A leucine on a strand of CymR, an HTH-type transcriptional regulator from Planctomycetia, lay where the heavy and light chains of an antibody Fv met on its surface. Around it were a loop tyrosine, several charged side chains and a small nonpolar patch.

Target sequence: MTVSAKTEYACIAMIQLAARYESGQPARLREIVEAQGIPQPFLVQIMAQLKAAGLVLTSRGAAGGYRLAYAPDRISLADIFQVIEGSGDQTESNLQKPTPATEALCGVWGQICQARTKILEEVTLANLAARVAEQPDEMFYI

Starting Fv: VH: QITLKESGPTLVKPTQTLTLTCTFSGFSLSGPVVEESWIRQPPGKALEWLASISKNDVKSYNPSLKSRLTVTKDTSKNQVVLTMTNMDPVDTATYYCARQKRLSLKYWGQGTLVTVSS VL: DIQMTQSPSSLSTSVGDRVTITCRASQDILDALAWYQQKPGKAPKLLIYDTTTLQSGVASRFSGSGSGTDFTFTISSLQPEDVATYFCQQNFMGIVTFGQGTKLEIK

The two are predicted to dock like this:
């Protein structure tokens, strides 16, 4: 299973918001675009979806921006995936007529999906923000 | 669809520990962050938030009461438990459990009145 | 902690009147503001979340506005069933606080 570009961009934007959560200061859209290199049309759509799902707060006017609605330790990767991808993990066969082989494979696909879900639920934005803060610049430390 | 029911003692003596259980049923609404919360309301007074617990077991507490509160959950029983130590007559209130979604308390139990007196 | 100052504390007005209730936060809470209705002997009912968003099943005569520190709840045309106490609630940065409530009565 692959992660869409839109989902990756959403996670990256949310990690950046998590890193500044304690300051209380919103991030402007342009700050995220410039820091992360996310195409602005994608970021606009992503932030609208995250706001509609209640994961981000917004402020209006010239001082407008985005910040996390919840502390980073309350937001998992699973939460972000659900907002951007929905519950689209299907373990059902593409064939119209199931067979014993189909049923055996779908059982395995179910196990893989459950393992993926468990990992996504266990990883929070706090975990990822902490890892980012610990990483030295690779160009600086090679 | 989603229901919440508070259970526990309705009369507690001063200094005793209150233990309340919230049992919830029904499917969770879709949406990323869902928390279970405890709120109390003294008769004729304002609501006071006590504690919340997230689906990934992250807890938060009202800072003024934090030393007296513990919130836990048992997902196998669909239960959230609040423990409040050293009860006093001023803690007499209706205690609610509620499900938090979108930074707001969307689903509420009907509440249980807990009286603290000798 | 963020204090929520709600006014007025009580209000008596007539059916059909416009009702306005305000909440002021002690600091900027962006749009992290909800409004509740509570009738005697009942649990609170969520009316509005995210400052302006009407909860499903709530009558369109209810509305919310504001941002930052100053928030307003409006009933465009008061109905007899709207007699209740109304509370605002903030949830900025994970600590929940409520306004003291506004008791709404009909003359």
């Amino acid at each position: 299973m692959t992660v869409s570009a839109k989902t990756e961009y959403a996670c990256i934007a949310m990690i950046q918001l998590a890193a500044r959560y304690e300051s209380g200061q919103p991030a402007r859209l342009r700050e995220i675009v410039e820091a992360q290199g996310i195409p602005q049309p994608f970021l606009v759509q992503i932030m609208a979806q995250l706001k509609a799902a209640g994961l981000v707060l917004t402020s209006r006017g010239a001082a407008g921006g985005y910040r996390l609605a919840y502390a980073p330790d309350r937001i998992s990767l699973a939460d972000i995936f659900q907002v951007i991808e929905g519950s689209g993990d299907q373990t059902e066969s593409n064939l119209q007529k199931p067979t014993p082989a189909t049923e055996a494979l779908c059982g395995v696909w179910g196990q893989i999906c459950q393992a993926r879900t468990k990992i996504l639920e266990e990883v929070t934005l706090a975990n990822l923000a902490a890892r980012v803060a610990e990483q030295p610049d690779e160009m600086f430390y090679i | 669809q989603i229901t919440l029911k508070e259970s526990g003692p309705t009369l507690v003596k001063p200094t005793q520990t209150l233990t309340l259980t919230c049992t919830f049923s029904g499917f969770s609404l879709s949406g990323p962050v869902v928390e279970e919360s405890w709120i109390r309301q003294p008769p004729g007074k304002a609501l006071e938030w006590l504690a919340s617990i997230s689906k990934n077991d992250v807890k938060s507490y009202n800072p003024s009461l934090k030393s007296r509160l513990t919130v836990t959950k048992d997902t196998s029983k669909n239960q959230v438990v609040l423990t409040m130590t050293n009860m006093d007559p001023v803690d007499t209130a209706t205690y609610y459990c509620a499900r938090q979604k979108r930074l707001s308390l969307k689903y509420w139990g009907q509440g249980t009145l807990v009286t603290v007196s000798s | 902690d963020i204090q929520m100052t709600q006014s007025p504390s009580s209000l008596s007005t007539s059916v059909g009147d416009r009702v306005t209730i305000t909440c002021r936060a002690s600091q900027d809470i962006l749009d992290a503001l909800a409004w509740y209705q509570q009738k005697p002997g009942k649990a609170p009912k969520l009316l509005i979340y995210d400052t302006t968003t009407l909860q499903s099943g709530v009558a369109s005569r209810f509305s919310g506005s504001g941002s930052g520190t100053d928030f307003t709840f409006t009933i465009s045309s008061l109905q007899p069933e709207d007699v209740a106490t109304y509370f605002c609630q903030q949830n900025f940065m994970g600590i929940v606080t409520f306004g003291q409530g506004t008791k709404l009565e009909i003359k």

All structures and binding changes described here came from computational prediction, not from experiment. Numbering is sequential along each chain and follows no antibody scheme. Binder residues are marked heavy or light, and unmarked residues belong to the target.

In the starting model that leucine, Leu57, was surrounded by heavy Leu103 and light Leu30, Ala32 and Phe92. Heavy Val33, Arg102 and Leu103 gathered at Tyr70, while heavy Pro32 rested against Ala53, Leu55, Asp79 and Val83. Salt bridges joined heavy Glu35 to Arg74 and light Asp31 to Lys51.

Light D31T, in CDR-L1, was predicted to be neutral. The aspartate had paired with Lys51 and hydrogen-bonded to Thr58, whereas threonine only grazed them, and light Leu30 lost touch with Pro26. Those polar bonds may have been worth little more than the bonds to water they replaced. The starting design was kept.

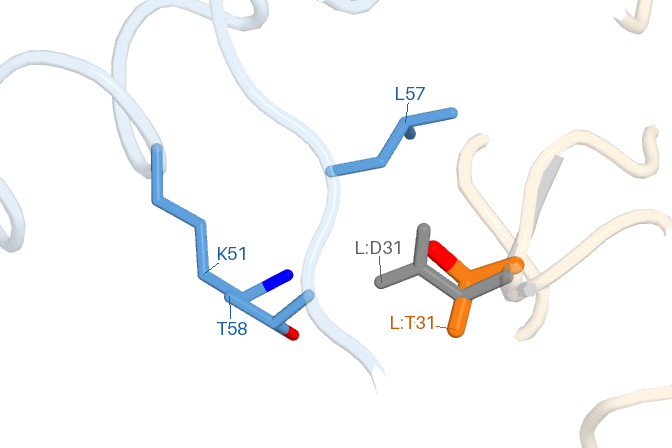
Light D31T beside Lys51, Leu57 and Thr58, with the old side chain in gray, the new one in orange and target residues in blue. In every panel, a dashed line is a polar contact in that particular model; a bond that most other predictions lack is treated as absent in the text.

Heavy N56E, in CDR-H2, was predicted to destabilize the complex. The asparagine had only brushed Asp73, Glu121 and Thr124, and the glutamate could not be placed reliably. Repulsion from the two nearby acidic residues was a plausible cause.

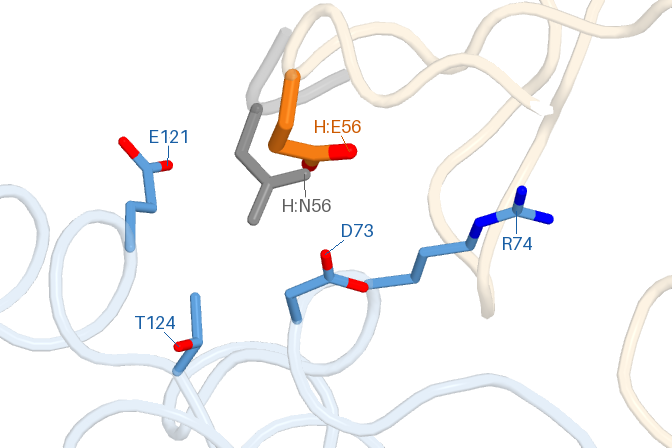
Heavy N56E with Asp73, Arg74, Glu121 and Thr124.

A variant combining heavy P32H, V33Q and L103I with light D31N was predicted to be strongly deleterious. No dependable pose emerged. Polar side chains replaced heavy Pro32 on the mostly nonpolar patch and heavy Val33 against Tyr70, which may have spoiled the packing. The residues facing Leu57 and Lys51 changed too, however, so no single mutation could be blamed.

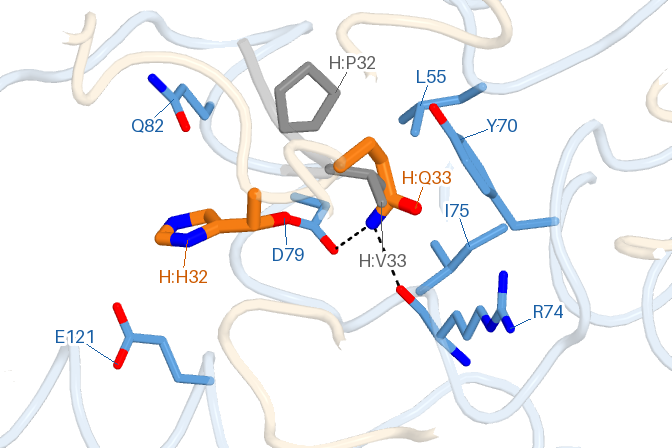
Heavy V33Q and P32H among Leu55, Tyr70, Arg74, Asp79 and Gln82.

Light M93F, in CDR-L3, was predicted to stabilize the complex and was carried forward. Methionine had lain against Tyr21 and Arg67. Phenylalanine lay against Tyr21 and Gly24, and the backbone of neighboring light Phe92 gained a hydrogen bond to Arg67. The benefit may have come from the meeting of two aromatic rings, from that new bond, or from both.

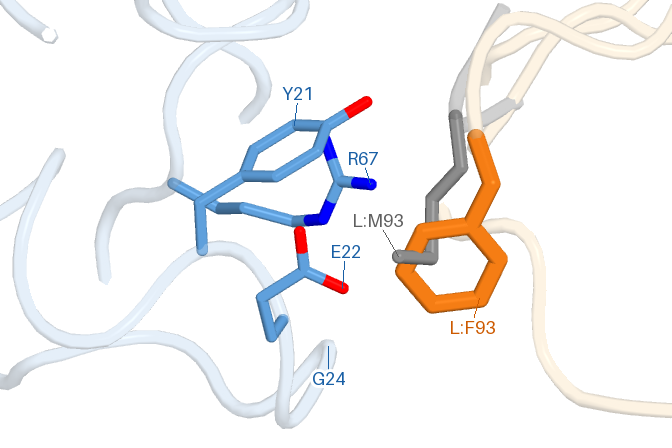
Light M93F with Tyr21, Glu22, Gly24 and Arg67.

For heavy G31P, in CDR-H1, the prediction was neutral, and the mutation was not kept. Glycine had skimmed Gln82 and proline made no lasting contact, although heavy Asn56 gained a hydrogen bond to the backbone of Asp73. The loop apparently did not depend on glycine's flexibility here.

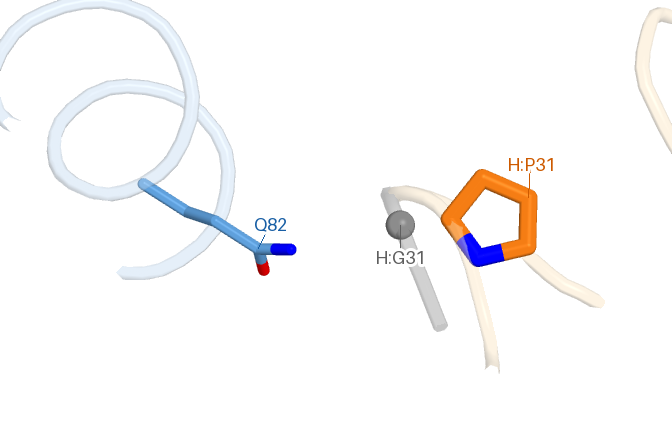
Heavy G31P near Gln82.

Heavy V33Y, in the same loop, left predicted stability about level with the best design so far and was set aside. Tyrosine packed against Tyr70 as valine had. There seemed to be room for a ring, but the extra bulk found no new partner.

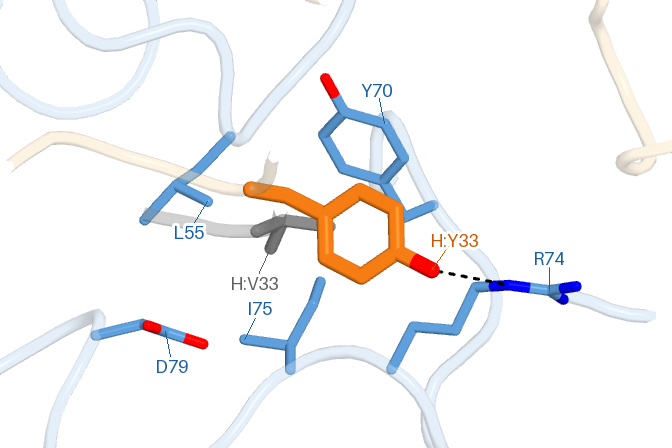
Heavy V33Y with Leu55, Tyr70, Arg74, Ile75 and Asp79.

Heavy G31N was predicted to be neutral and was not retained. Asparagine formed nothing steady in place of glycine's faint contact with Gln82, and the backbone hydrogen bond from heavy Leu103 to Tyr70 disappeared without evident cost. As with proline, this suggested a position on the rim of the interface.

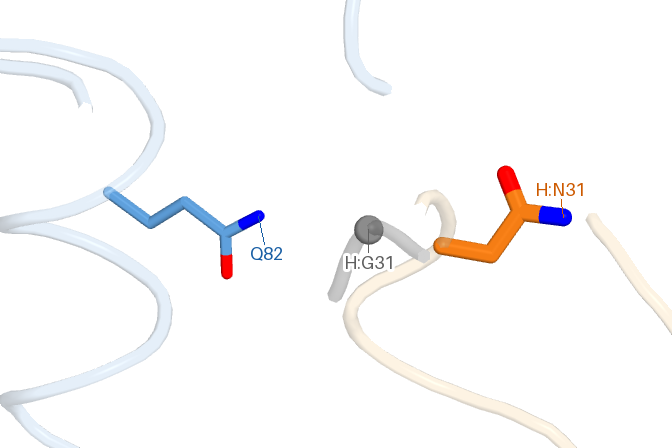
Heavy G31N near Gln82.

With light F92M, in CDR-L3, the complex was predicted to be destabilized. The phenylalanine had covered Leu57 and Arg67 while its backbone hydrogen-bonded to the arginine, and the methionine's placement was uncertain. A flexible chain, though hydrophobic, was probably a poor substitute for a broad, flat ring.

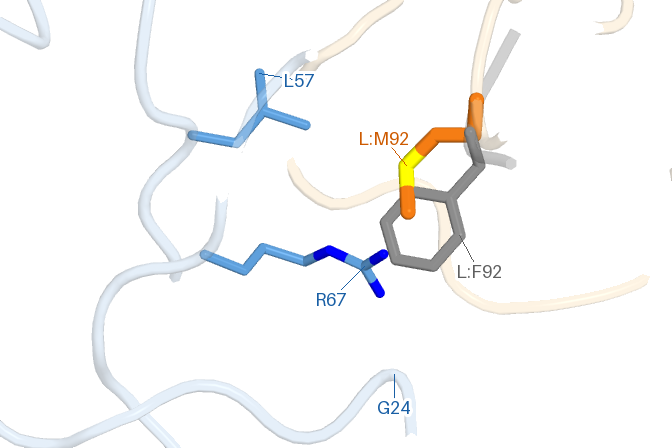
Light F92M with Gly24, Leu57 and Arg67.

Light F92R, at the same position, was predicted to be strongly deleterious. It too gave no trustworthy pose. Besides removing the ring, it would have brought a positive charge close to nonpolar Leu57 and like-charged Arg67, which could explain why it fared worse than methionine.

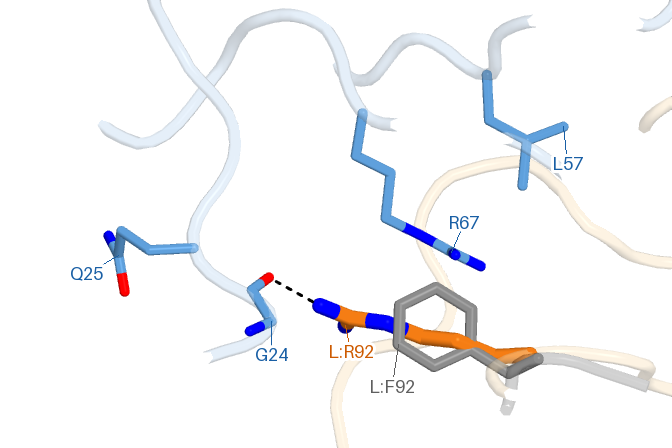
Light F92R with Gly24, Gln25, Leu57 and Arg67.

Heavy G31R, E35L and R102K, together with light D31G, were predicted to destabilize the complex greatly. The new geometry was unresolved, but the variant lacked the acids that had paired with Arg74 and Lys51. It also replaced heavy Arg102, which had hydrogen-bonded to the backbone of Ala52 and rested on Gly54. Lysine preserved the charge there but not the flat guanidinium group. The separate costs could not be told apart.

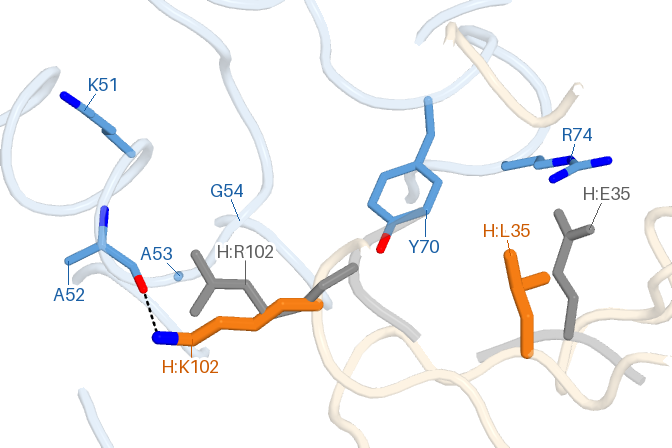
Heavy R102K and E35L with Ala52, Gly54, Tyr70 and Arg74.

Light L30E, in CDR-L1, brought a large predicted destabilization. Leucine had stretched across Leu57, Thr58, Ser59 and Arg67, while glutamate had no well-defined position. Covering these strands with a carboxylate would probably have stripped water from the charge and sacrificed nonpolar packing, even with an arginine nearby.

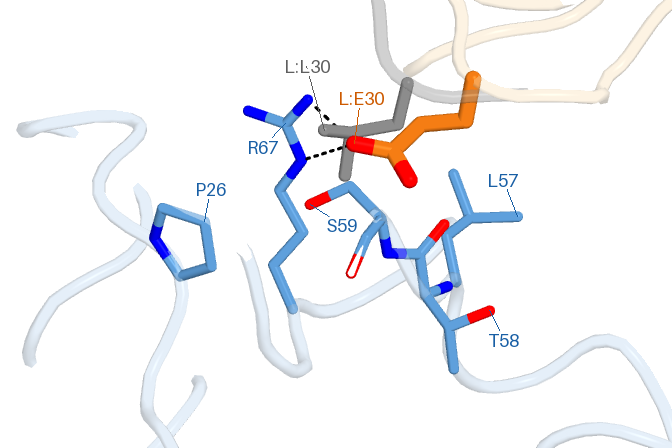
Light L30E with Pro26, Leu57, Thr58, Ser59 and Arg67.

Another variant joined heavy R102L and L103E to light L30I and F93I, and was predicted to be highly deleterious. It could not be modelled with confidence. In CDR-H3 it removed the arginine that bonded to Ala52 and put a charge where leucine had met Leu57, Ala69 and Tyr70. The branched isoleucines may also have fitted poorly on the strands and at Tyr21. Any of these changes could have contributed.

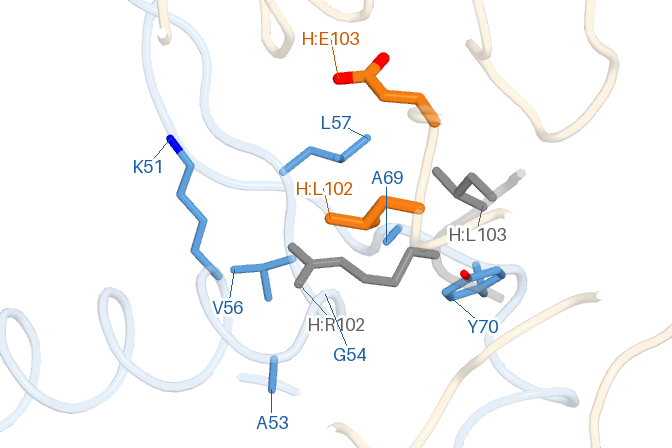
Heavy R102L and L103E with Ala53, Gly54, Leu57, Ala69 and Tyr70.

On its own, heavy L103Q was predicted to be neutral, so leucine stayed. Glutamine gave up the contact with Leu57 but still lay against Ala69 and Tyr70 and kept the backbone hydrogen bond to the tyrosine. Its methylene groups presumably supplied enough of the packing for an uncharged polar residue to be tolerated.

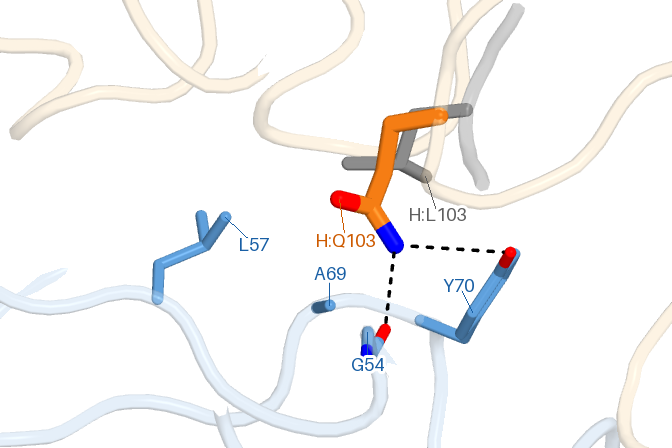
Heavy L103Q with Gly54, Leu57, Ala69 and Tyr70.

Light D50F, in CDR-L2, was predicted to be beneficial and joined light M93F in the best design so far. The aspartate had made no persistent contact, whereas the ring reached Lys51, Gly54 and Leu57. Light Asp31 also settled against Thr58 and gained a hydrogen bond to its backbone. The likely advantage was that an idle charge gave way to more nonpolar cover around Leu57.

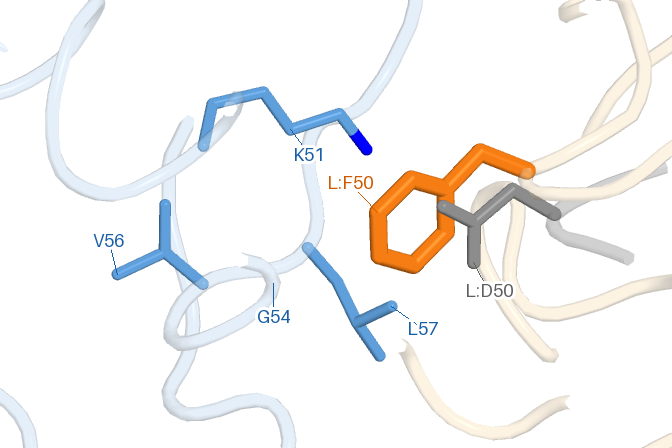
Light D50F with Lys51, Gly54, Val56 and Leu57.

The prediction for light D31H was severe destabilization. By then the aspartate held Lys51 in a salt bridge and hydrogen-bonded to both the side chain and the backbone of Thr58, and no reliable arrangement was found for histidine. Because threonine had been tolerated earlier, loss of the charge alone was an unconvincing explanation. The ring may have been too bulky, or the position may have become more demanding after light D50F.

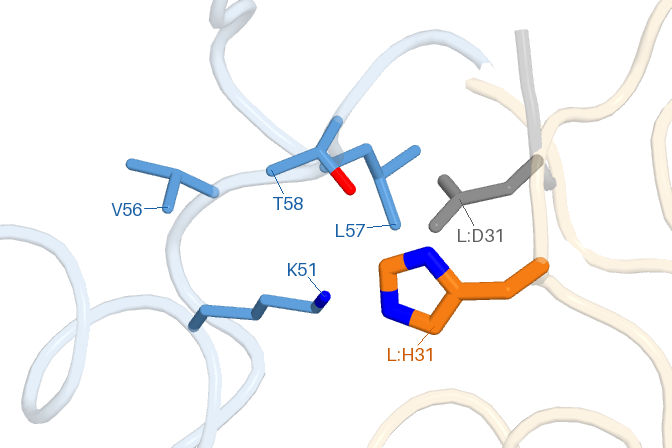
Light D31H with Lys51, Val56, Leu57 and Thr58.

Heavy G31P and K101E, combined with light L30W and F93M, were predicted to stabilize the complex, and all four were carried forward. Where light Leu30 had touched Pro26, Leu57 and Arg67, tryptophan also spread over Thr58, Ser59, Gly65 and Tyr66. Heavy Pro31 only grazed Ala53 and Gln82, and heavy Glu101 remained as marginal to Tyr70 as the lysine had been.

The restored light Met93 kept Tyr21 but let go of Gly24 and Arg67. Light Phe92 lost its contact with Gly24 and its backbone bond to Arg67, and heavy Val33 parted from Ile75. The broad indole was the most plausible source of the gain, but no variant tested it alone, so the credit belonged to the set.

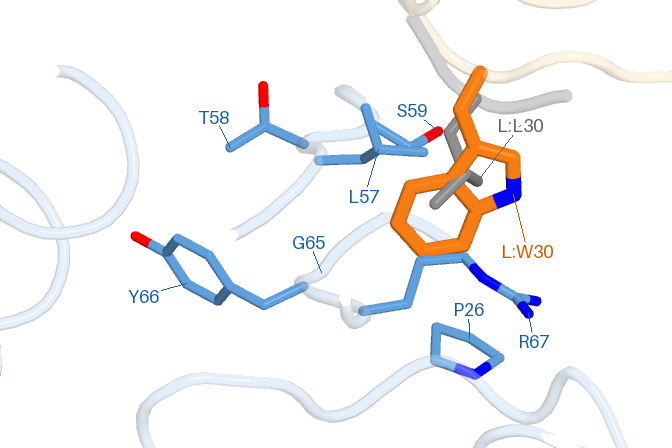
Light L30W with Pro26, Leu57, Thr58, Ser59, Gly65, Tyr66 and Arg67.

Heavy L103F, in CDR-H3, was predicted to be deleterious. Its own contacts did not explain this, since phenylalanine kept the packing against Leu57, Ala69 and Tyr70 and the backbone hydrogen bond. Elsewhere, heavy Pro32 came away from Ala53 and Leu55, and heavy Arg102 from Gly54, while the backbone of heavy Ser30 bonded to Gln82 and heavy Val33 reached Asp79. The larger ring may have nudged the heavy loops into a poorer fit.

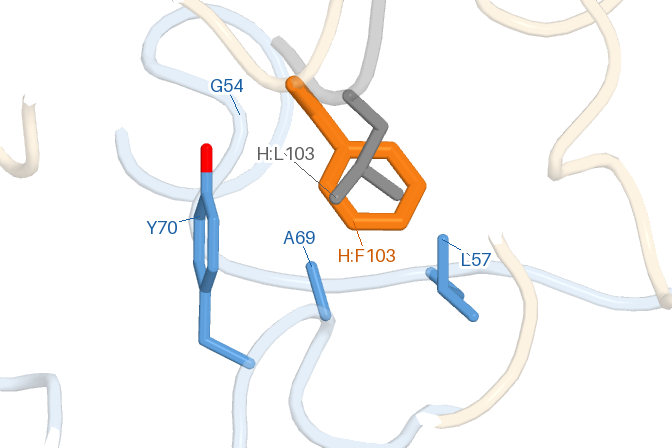
Heavy L103F with Gly54, Leu57, Ala69 and Tyr70.

The best design overall carried heavy G31P and K101E and light L30W and D50F, with light position 93 back at methionine. Its complex was predicted to be far more stable than the starting one, and its interface was modelled with confidence.

Final Fv: VH: QITLKESGPTLVKPTQTLTLTCTFSGFSLSPPVVEESWIRQPPGKALEWLASISKNDVKSYNPSLKSRLTVTKDTSKNQVVLTMTNMDPVDTATYYCARQERLSLKYWGQGTLVTVSS VL: DIQMTQSPSSLSTSVGDRVTITCRASQDIWDALAWYQQKPGKAPKLLIYFTTTLQSGVASRFSGSGSGTDFTFTISSLQPEDVATYFCQQNFMGIVTFGQGTKLEIK

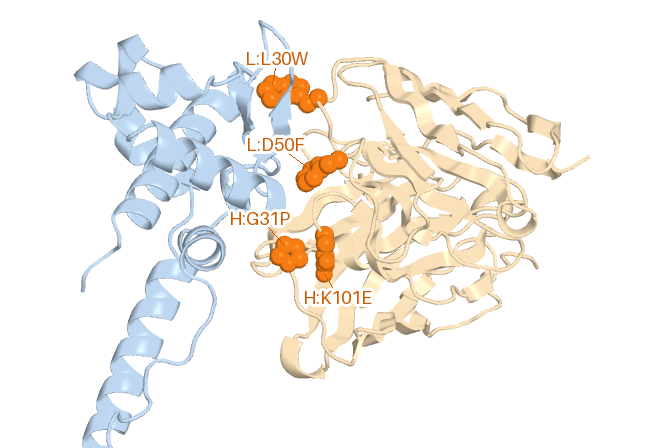
The whole final complex, with the target in pale blue, the binder in pale orange and the side chains that differ from the start as orange spheres.

Above all, the predictions favored aromatic cover around Leu57: phenylalanine at light 50 and 92 and, as part of a combined change, tryptophan at light 30. They disfavored glutamate at light 30 and methionine or arginine at light 92. At light 93, beside Tyr21, phenylalanine was preferred when tested alone, although methionine served in the best design.

At Tyr70, the predictions favored a medium-sized, uncharged side chain at heavy 103, with leucine or glutamine ahead of phenylalanine. Heavy 33 accepted valine or tyrosine, and heavy 31 accepted glycine, proline or asparagine. The best design also retained heavy Pro32 on the nonpolar patch, heavy Arg102 at the backbone of Ala52 and heavy Glu35 opposite Arg74, though these were only ever changed in combinations.

Among the other polar contacts, the final model paired heavy Lys55 with Asp79 and light Asp31 with Lys51 and Thr58. The predictions favored a small polar residue over histidine at light 31, and uncharged asparagine over glutamate at heavy 56, next to the target's Asp73 and Glu121.